# Exploring a nanobody's interface with an MxaD family protein

The target is an MxaD family protein from Piscirickettsiaceae.

Target sequence: MKATVSVELSLPHSLETIWALVGPFETMQTWFPGIIDIRIEGTGIGTIRHLTMSDGAIFSDQLTQQSNHQYSYTIVAGEVPFENYLGTVSVIGDNGSSLLKYHATIDVSEENHEPSVAFLSELYTNAFGNVKGMLAKT

Starting nanobody, numbered sequentially rather than by an antibody scheme: QVQLVESGGGLVQPGGSLRLSCAASGFTLSDYNMNWYRQVPGQGLEWVTSILVDGKIYYADSVKGRFTVSRDNPKSTVSLQMNSLKPEDTGVYYCMARLAGSIFKKHWGQGTQVTVSS

Predicted starting complex, target first:
């Protein structure tokens, strides 16, 4: 079955400030908590980031789309209970306020649906909480 | 019944050492990536170290060179040797097991208190 996970956070910062932190595909570890090792292969569209998480989980993500203040990626390797992951990070700006978004779609079994949605939702929520804390210090 | 039980916590002076133990039961330890976390008062849960099923070991920067993790799969135990302890190492230390190949199968221990104070 298909599932969607979306997390949004409004921040009192310019779009450019937020995107400087979250926009580079290759430096995800600077803002996304729990990444203990990262290795990059390639450049531009098709770049792969190999992530090792603090709990031992391993993911290889591939950049598939990039535009102004948005990028999308797939998971090309990892022991996840879902398929066809498409993740999108984006920022929509306004005068002095911006909306940071993380959106994902997956194909998943009925058994793993609720656990997968909860996992991704908590993961993105924790990451955006960290971004908020980092930007508040500037 | 799955259980993780931490032990070996206590009060120690700065510069001292402690050895924590995590005893596992109800599952095959060799199938699990094993982790130590700590809860520092007034701060969130902090990752300390991991020892994977393939033997790879990772440490948080704050503990590298001072802490050593090991596992004994036949005895179903994981150990954390903590040397050169500092007041900032004070907290409740938790053992966590994650089944290799599954992002959902986690087991947490109850925690053991470590206090570093003169």
């Amino acid at each position: 079955m298909k599932a969607t996970v979306s997390v949004e956070l409004s921040l009192p910062h310019s779009l450019e400030t937020i995107w400087a932190l979250v926009g580079p595909f290759e430096t995800m570890q600077t803002w996304f908590p729990g990444i203990i090792d990262i290795r990059i292969e390639g450049t531009g569209i098709g770049t792969i980031r190999h992530l090792t998480m603090s709990d031992g989980a391993i993911f290889s993500d591939q950049l598939t789309q990039q535009s102004n203040h948005q990028y999308s990626y797939t998971i090309v390797a990892g022991e996840v209970p879902f398929e066809n992951y498409l993740g999108t990070v984006s920022v929509i700006g306004d005068n002095g306020s911006s909306l940071l978004k993380y959106h994902a779609t997956i194909d998943v079994s009925e058994e793993n649906h609720e656990p997968s949605v909860a996992f991704l939702s908590e993961l993105y929520t924790n990451a955006f909480g960290n971004v908020k804390g980092m930007l508040a210090k500037t | 019944q799955v259980q993780l039980v931490e032990s070996g916590g206590g009060l120690v002076q700065p510069g001292g050492s402690l050895r924590l133990s995590c005893a596992a039961s109800g599952f095959t330890l060799s199938d699990y990536n094993m982790n130590w976390y700590r809860q520092v008062p007034g701060q969130g849960l902090e990752w300390v170290t991991s020892i994977l099923v393939d033997g790879k070991i990772y440490y948080a920067d704050s503990v590298k060179g001072r802490f050593t993790v090991s596992r004994d799969n036949p005895k179903s135990t994981v150990s954390l040797q903590m040397n050169s302890l500092k007041p900032e190492d004070t907290g409740v230390y938790y053992c966590m097991a994650r089944l290799a190949g599954s992002i959902f199968k986690k087991h947490w221990g109850q925690g053991t208190q470590v206090t570093v104070s003169s």

The structures here are computed, so every effect on binding is a prediction rather than a measurement.

## 1. S102N

The first candidate replaces S102, in the binder's CDR3 loop, with asparagine. The starting design cannot be placed reliably on the target, so the serine's contacts are unknown. This replacement is predicted to strengthen binding, and the candidate becomes the parent for further edits. N102 only grazes target E79, too little contact to explain the gain.

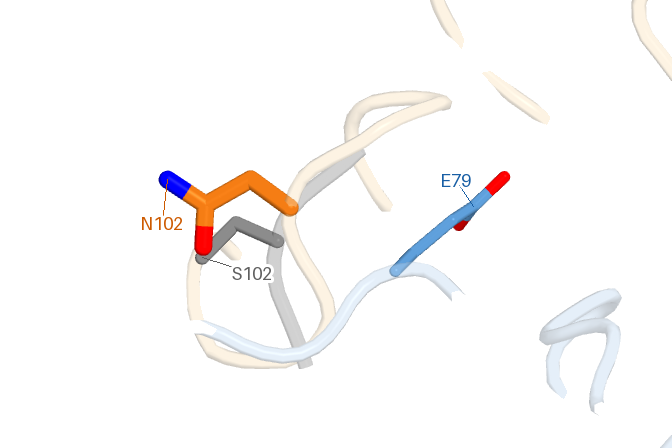
S102N beside target E79, with the old side chain gray, the new one orange and the target residue blue. In every panel, a dashed line is a polar contact in that particular model; some don't hold up in repeat predictions, and the text doesn't count them.

## 2. G101N

Neighboring binder residue G101, whose backbone hydrogen-bonds to target E79, becomes asparagine. The change is predicted to weaken binding, so glycine stays. The candidate has no dependable pose; perhaps a side chain disfavors the loop shape that reaches E79.

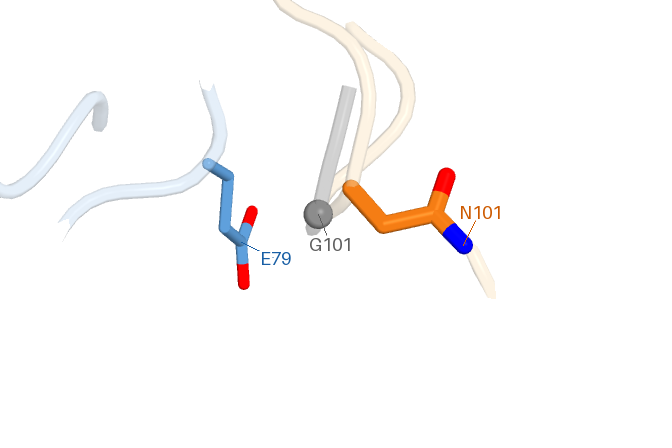
G101N with target E79.

## 3. R98Q

Glutamine replaces R98 in CDR3. The arginine forms salt bridges with target D55 and E79, hydrogen-bonds to the backbone of D55 and G56, and rests against D55 and A57. Binding is predicted to weaken, and the parent stands. The candidate's placement is uncertain, but neutral glutamine cannot form salt bridges, a plausible cost in this parent.

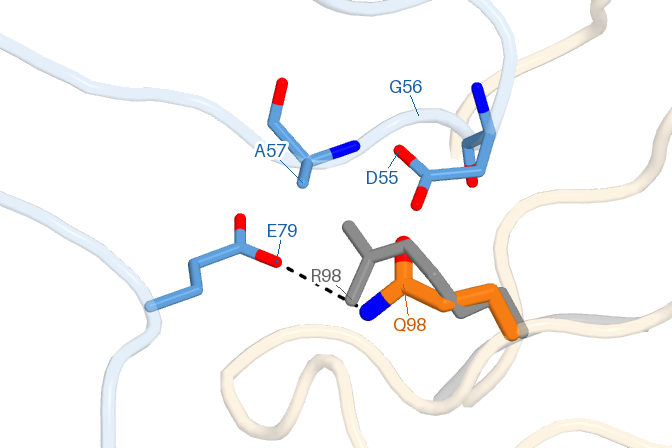
R98Q with target D55, G56, A57 and E79.

## 4. R98W

The same binder arginine, bridging target D55 and E79, now becomes tryptophan. This is predicted to weaken binding greatly and is not kept. No reliable pose emerges, although a bulky, uncharged ring seems a poor match for the acidic patch.

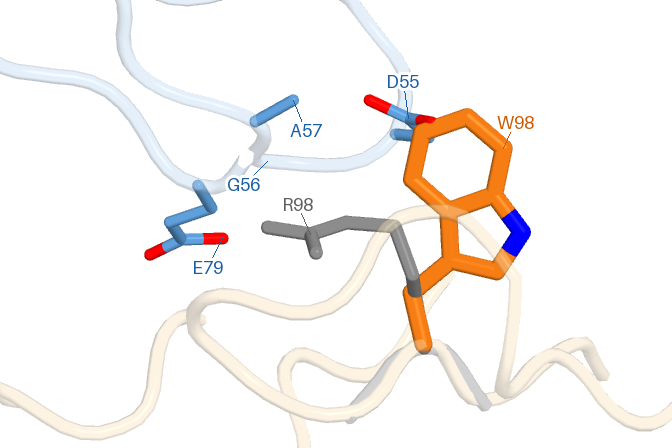
R98W laid onto the parent's pose, with target D55, G56, A57 and E79.

## 5. F104L

In CDR3, F104 lies against target loop residue P81 and helix residues P115, S116 and F119. Replacing it with leucine is predicted to strengthen binding, giving a new parent. L104 keeps these contacts except S116, while binder Y58 loses touch with target D37. A smaller, more flexible hydrophobic side chain may fit better between loop and helix.

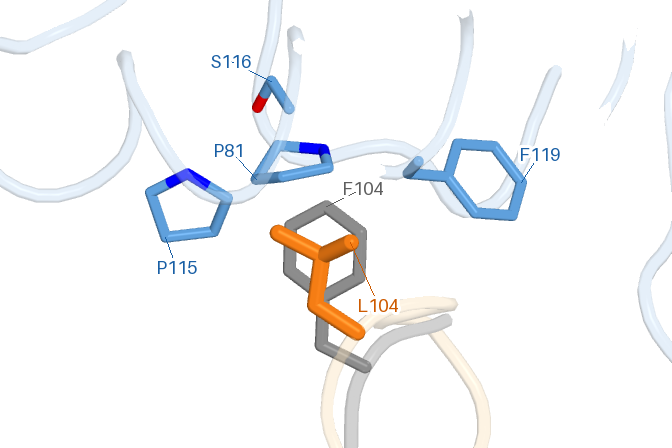
F104L with target P81, P115, S116 and F119.

## 6. I103P

Proline replaces CDR3 residue I103, which touches target A57, V80 and F119 and shares a backbone-to-backbone hydrogen bond with E79. Binding is predicted to weaken sharply, so the parent is retained. The candidate cannot be positioned with confidence. Proline lacks an amide hydrogen and restricts the backbone, either of which could disrupt the pairing with E79.

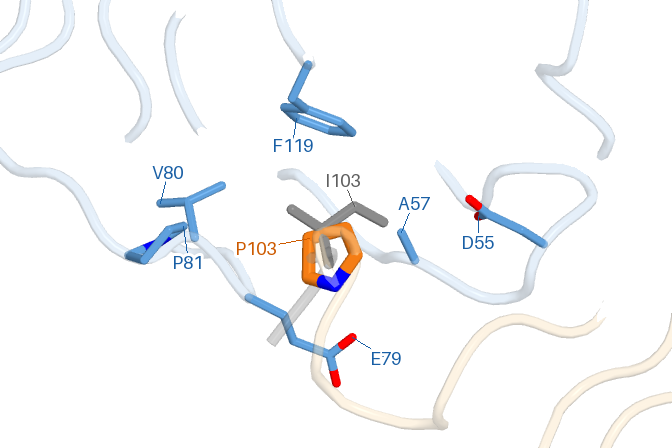
I103P with target D55, A57, E79, V80, P81 and F119.

## 7. I103V

Next, valine replaces that isoleucine, shortening the side chain that meets target A57, V80 and F119. The replacement is predicted to strengthen binding and is carried forward. V103 preserves the backbone hydrogen bond and nestles against target E79, V80 and F119, leaving A57. Valine probably supports the same backbone shape while fitting the space more easily.

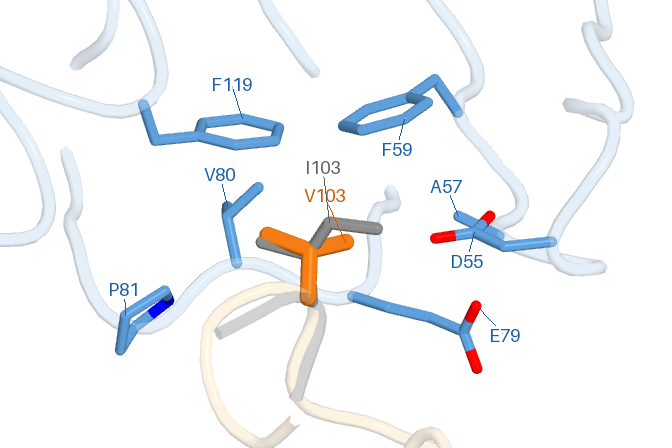
I103V with target D55, A57, F59, E79, V80, P81 and F119.

## 8. K105V

K105 in CDR3 makes no lasting contact with the target. Changing it to valine is predicted to strengthen binding, and this candidate becomes the parent. V105 has no consistent partner either, so contacts do not explain the result; an effect on loop shape is possible.

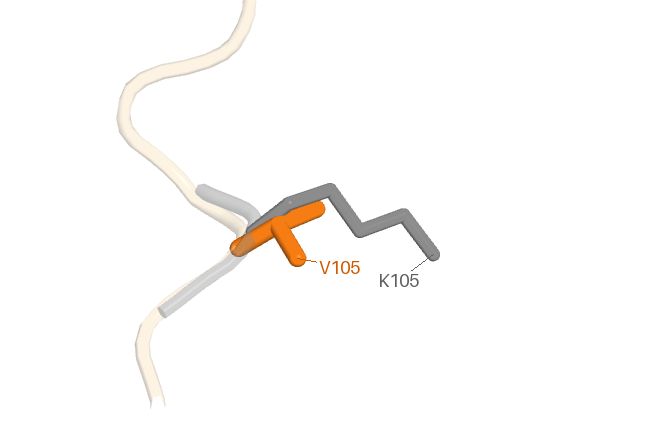
K105V, with no target residue near enough to draw.

## 9. L104Y

Tyrosine replaces binder L104, which in this parent touches target P81, P115, S116 and F119. The edit is predicted to weaken binding, so leucine remains. Y104 keeps those contacts and adds a hydrogen bond to S116. Elsewhere, binder Y58 regains target D37, while binder V103 loses target F59. The aromatic ring may shift the loop at a cost the hydrogen bond cannot repay.

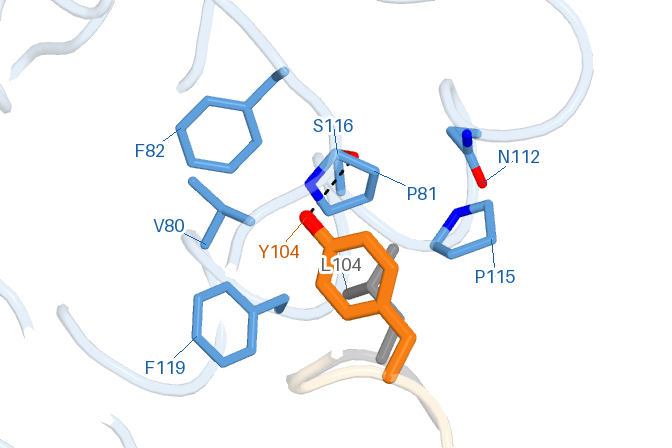
L104Y with target V80, P81, F82, N112, P115, S116 and F119.

## 10. L104I

Binder L104, against the same target loop and helix, becomes its isomer isoleucine. Predicted binding is essentially unchanged, and the parent stays. I104 touches target P81, P115 and F119, and trades S116 for N112. Binder V103 gains contact with target V80, while framework W47 loses a hydrogen bond to the backbone of target S54. The site appears to accept either aliphatic shape.

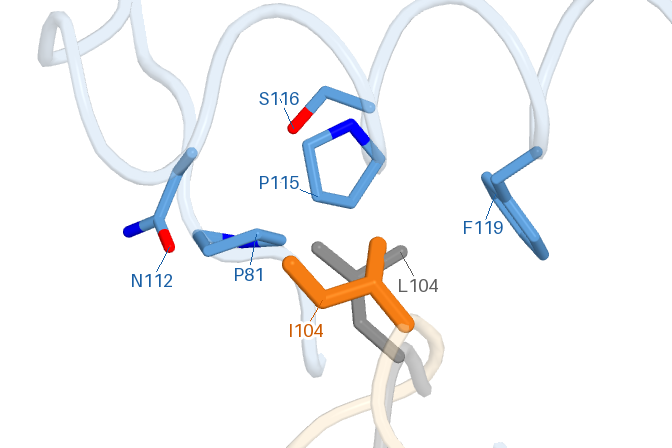
L104I with target P81, N112, P115, S116 and F119.

## 11. R98L

Leucine replaces binder R98, which still bridges target D55 and E79, bonds to the D55 backbone and touches A57. The replacement is predicted to weaken binding severely and is dropped. L98 rests on D55 and A57 without the polar interactions, and binder G101 loses its hydrogen bond to E79. New contacts, from binder N33 to target G56 and from binder N35 and M96 to target D55, apparently do not compensate. A hydrophobic side chain may shield the aspartate from water without balancing its charge.

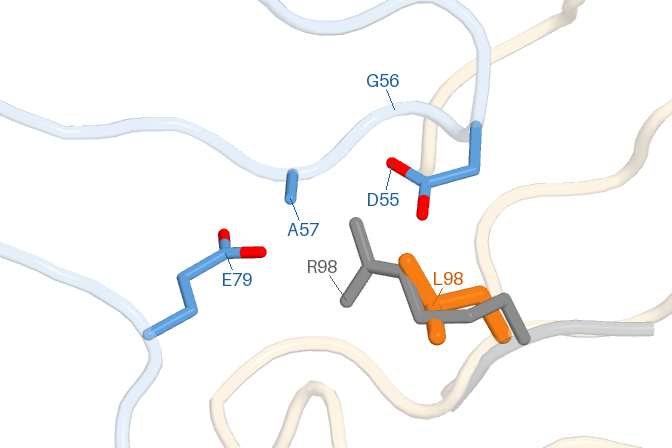
R98L with target D55, G56, A57 and E79.

## 12. L29F/N35G

Two CDR1 residues change together: L29, which has no persistent target contact, becomes phenylalanine, and N35, which touches target D55, becomes glycine. The pair is predicted to strengthen binding, and both enter the parent.

Neither new residue steadily touches the target. However, binder N33, M96 and V103 gain contacts with target G56, D55 and V80, respectively, while binder W47 loses its hydrogen bond to target S54. Removing a side chain might let the surfaces settle together, but neither replacement can be credited alone.

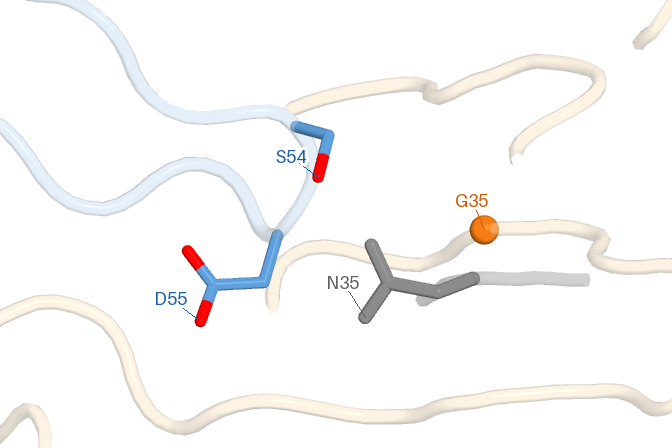
N35G with target S54 and D55.

## 13. Y58G/L104F

Glycine replaces CDR2 residue Y58, which lies on target strand residues I36, D37 and T52. Binder L104, touching target P81, P115 and F119, also reverts to phenylalanine. Together they are predicted to weaken binding greatly, and neither is kept.

G58 loses the strand contacts, while F104 additionally reaches target N112 and S116. Binder K56 gains a salt bridge to target D37, but binder V103 loses target F59 and V80. Both the missing tyrosine and the restored phenylalanine may contribute, in unknown shares.

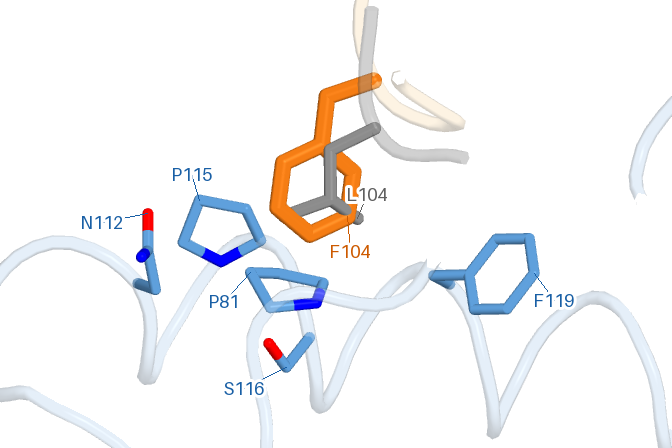
L104F with target P81, N112, P115, S116 and F119.

## 14. L52I/R98G

CDR2 residue L52, resting on target G56, becomes isoleucine, while binder R98, the partner of target D55 and E79, becomes glycine. Binding is predicted to stay about the same, so the parent is unchanged.

I52 merely brushes G56, and G98 scarcely reaches D55. Meanwhile, binder V103 gains target A57, and binder L104 gains target S116. Arginine therefore seems dispensable in this setting. Glycine may allow a repacking that glutamine, tryptophan and leucine do not, though L52I or the parent's earlier replacements could also account for the tolerance.

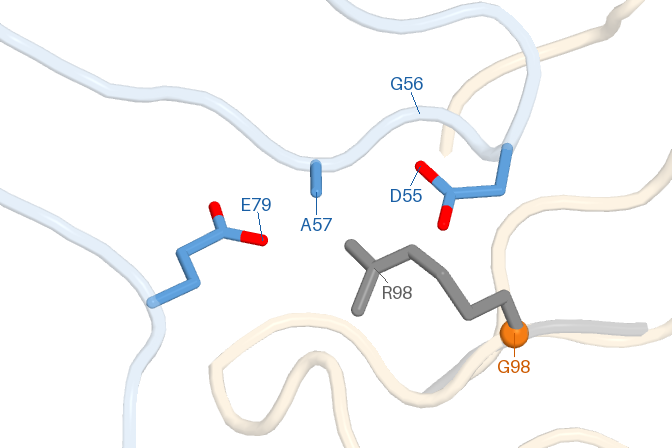
R98G with target D55, G56, A57 and E79.

## 15. K106Y

K106 in CDR3 forms a salt bridge with target D55. Tyrosine here is predicted to weaken binding, so lysine is kept. Y106 finds no stable target contact, suggesting that the lost charge pairing matters.

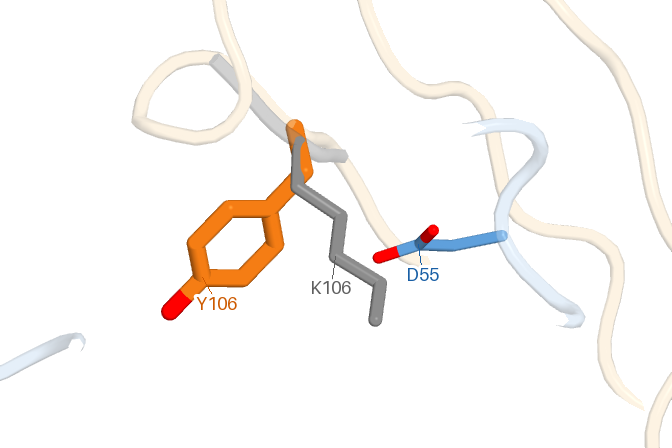
K106Y with target D55.

## The resulting design

Candidate 12 is the best overall, carrying L29F/N35G/S102N/I103V/F104L/K105V. It has a confidently modeled interface and is predicted to bind far more strongly than the starting design.

Final sequence: QVQLVESGGGLVQPGGSLRLSCAASGFTFSDYNMGWYRQVPGQGLEWVTSILVDGKIYYADSVKGRFTVSRDNPKSTVSLQMNSLKPEDTGVYYCMARLAGNVLVKHWGQGTQVTVSS

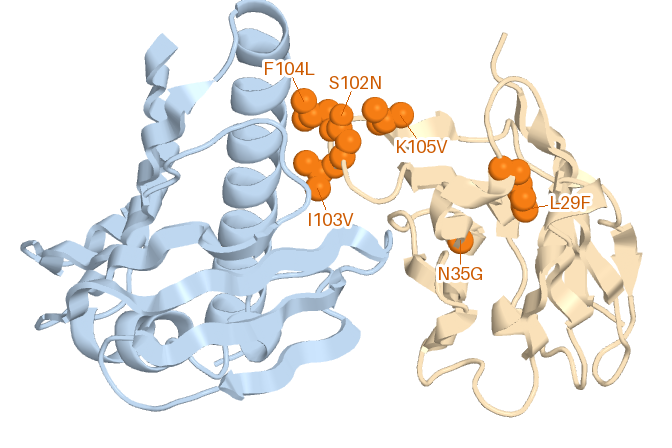
The final complex, with the target pale blue, the binder pale orange and side chains that differ from the start as orange spheres.

## What this target wants from a binder

The predictions favor modest aliphatic side chains in CDR3. Valine at binder position 103 meets target F59, V80 and F119 while pairing its backbone with E79. Leucine or isoleucine at 104 covers target P81, P115 and F119.

They also favor positive charge near the target's acidic loops, with binder R98 bridging D55 and E79 and binder K106 joining it at D55. Around this, binder Y58 lays an aromatic ring on target I36, D37 and T52. Binder Y37 and S50 hydrogen-bond to target S54, and binder N33, W47, L52 and M96 pack along the target's S54–G56 stretch. Binder N102, V105 and the F29/G35 pair are favored despite little direct contact.

In the binder, the predictions argue against asparagine at 101, proline at 103, aromatic rings at 104, tyrosine at 106 and the Y58G/L104F combination. At 98, they disfavor glutamine, leucine and tryptophan, while glycine is tolerated in the one setting tried, alongside L52I.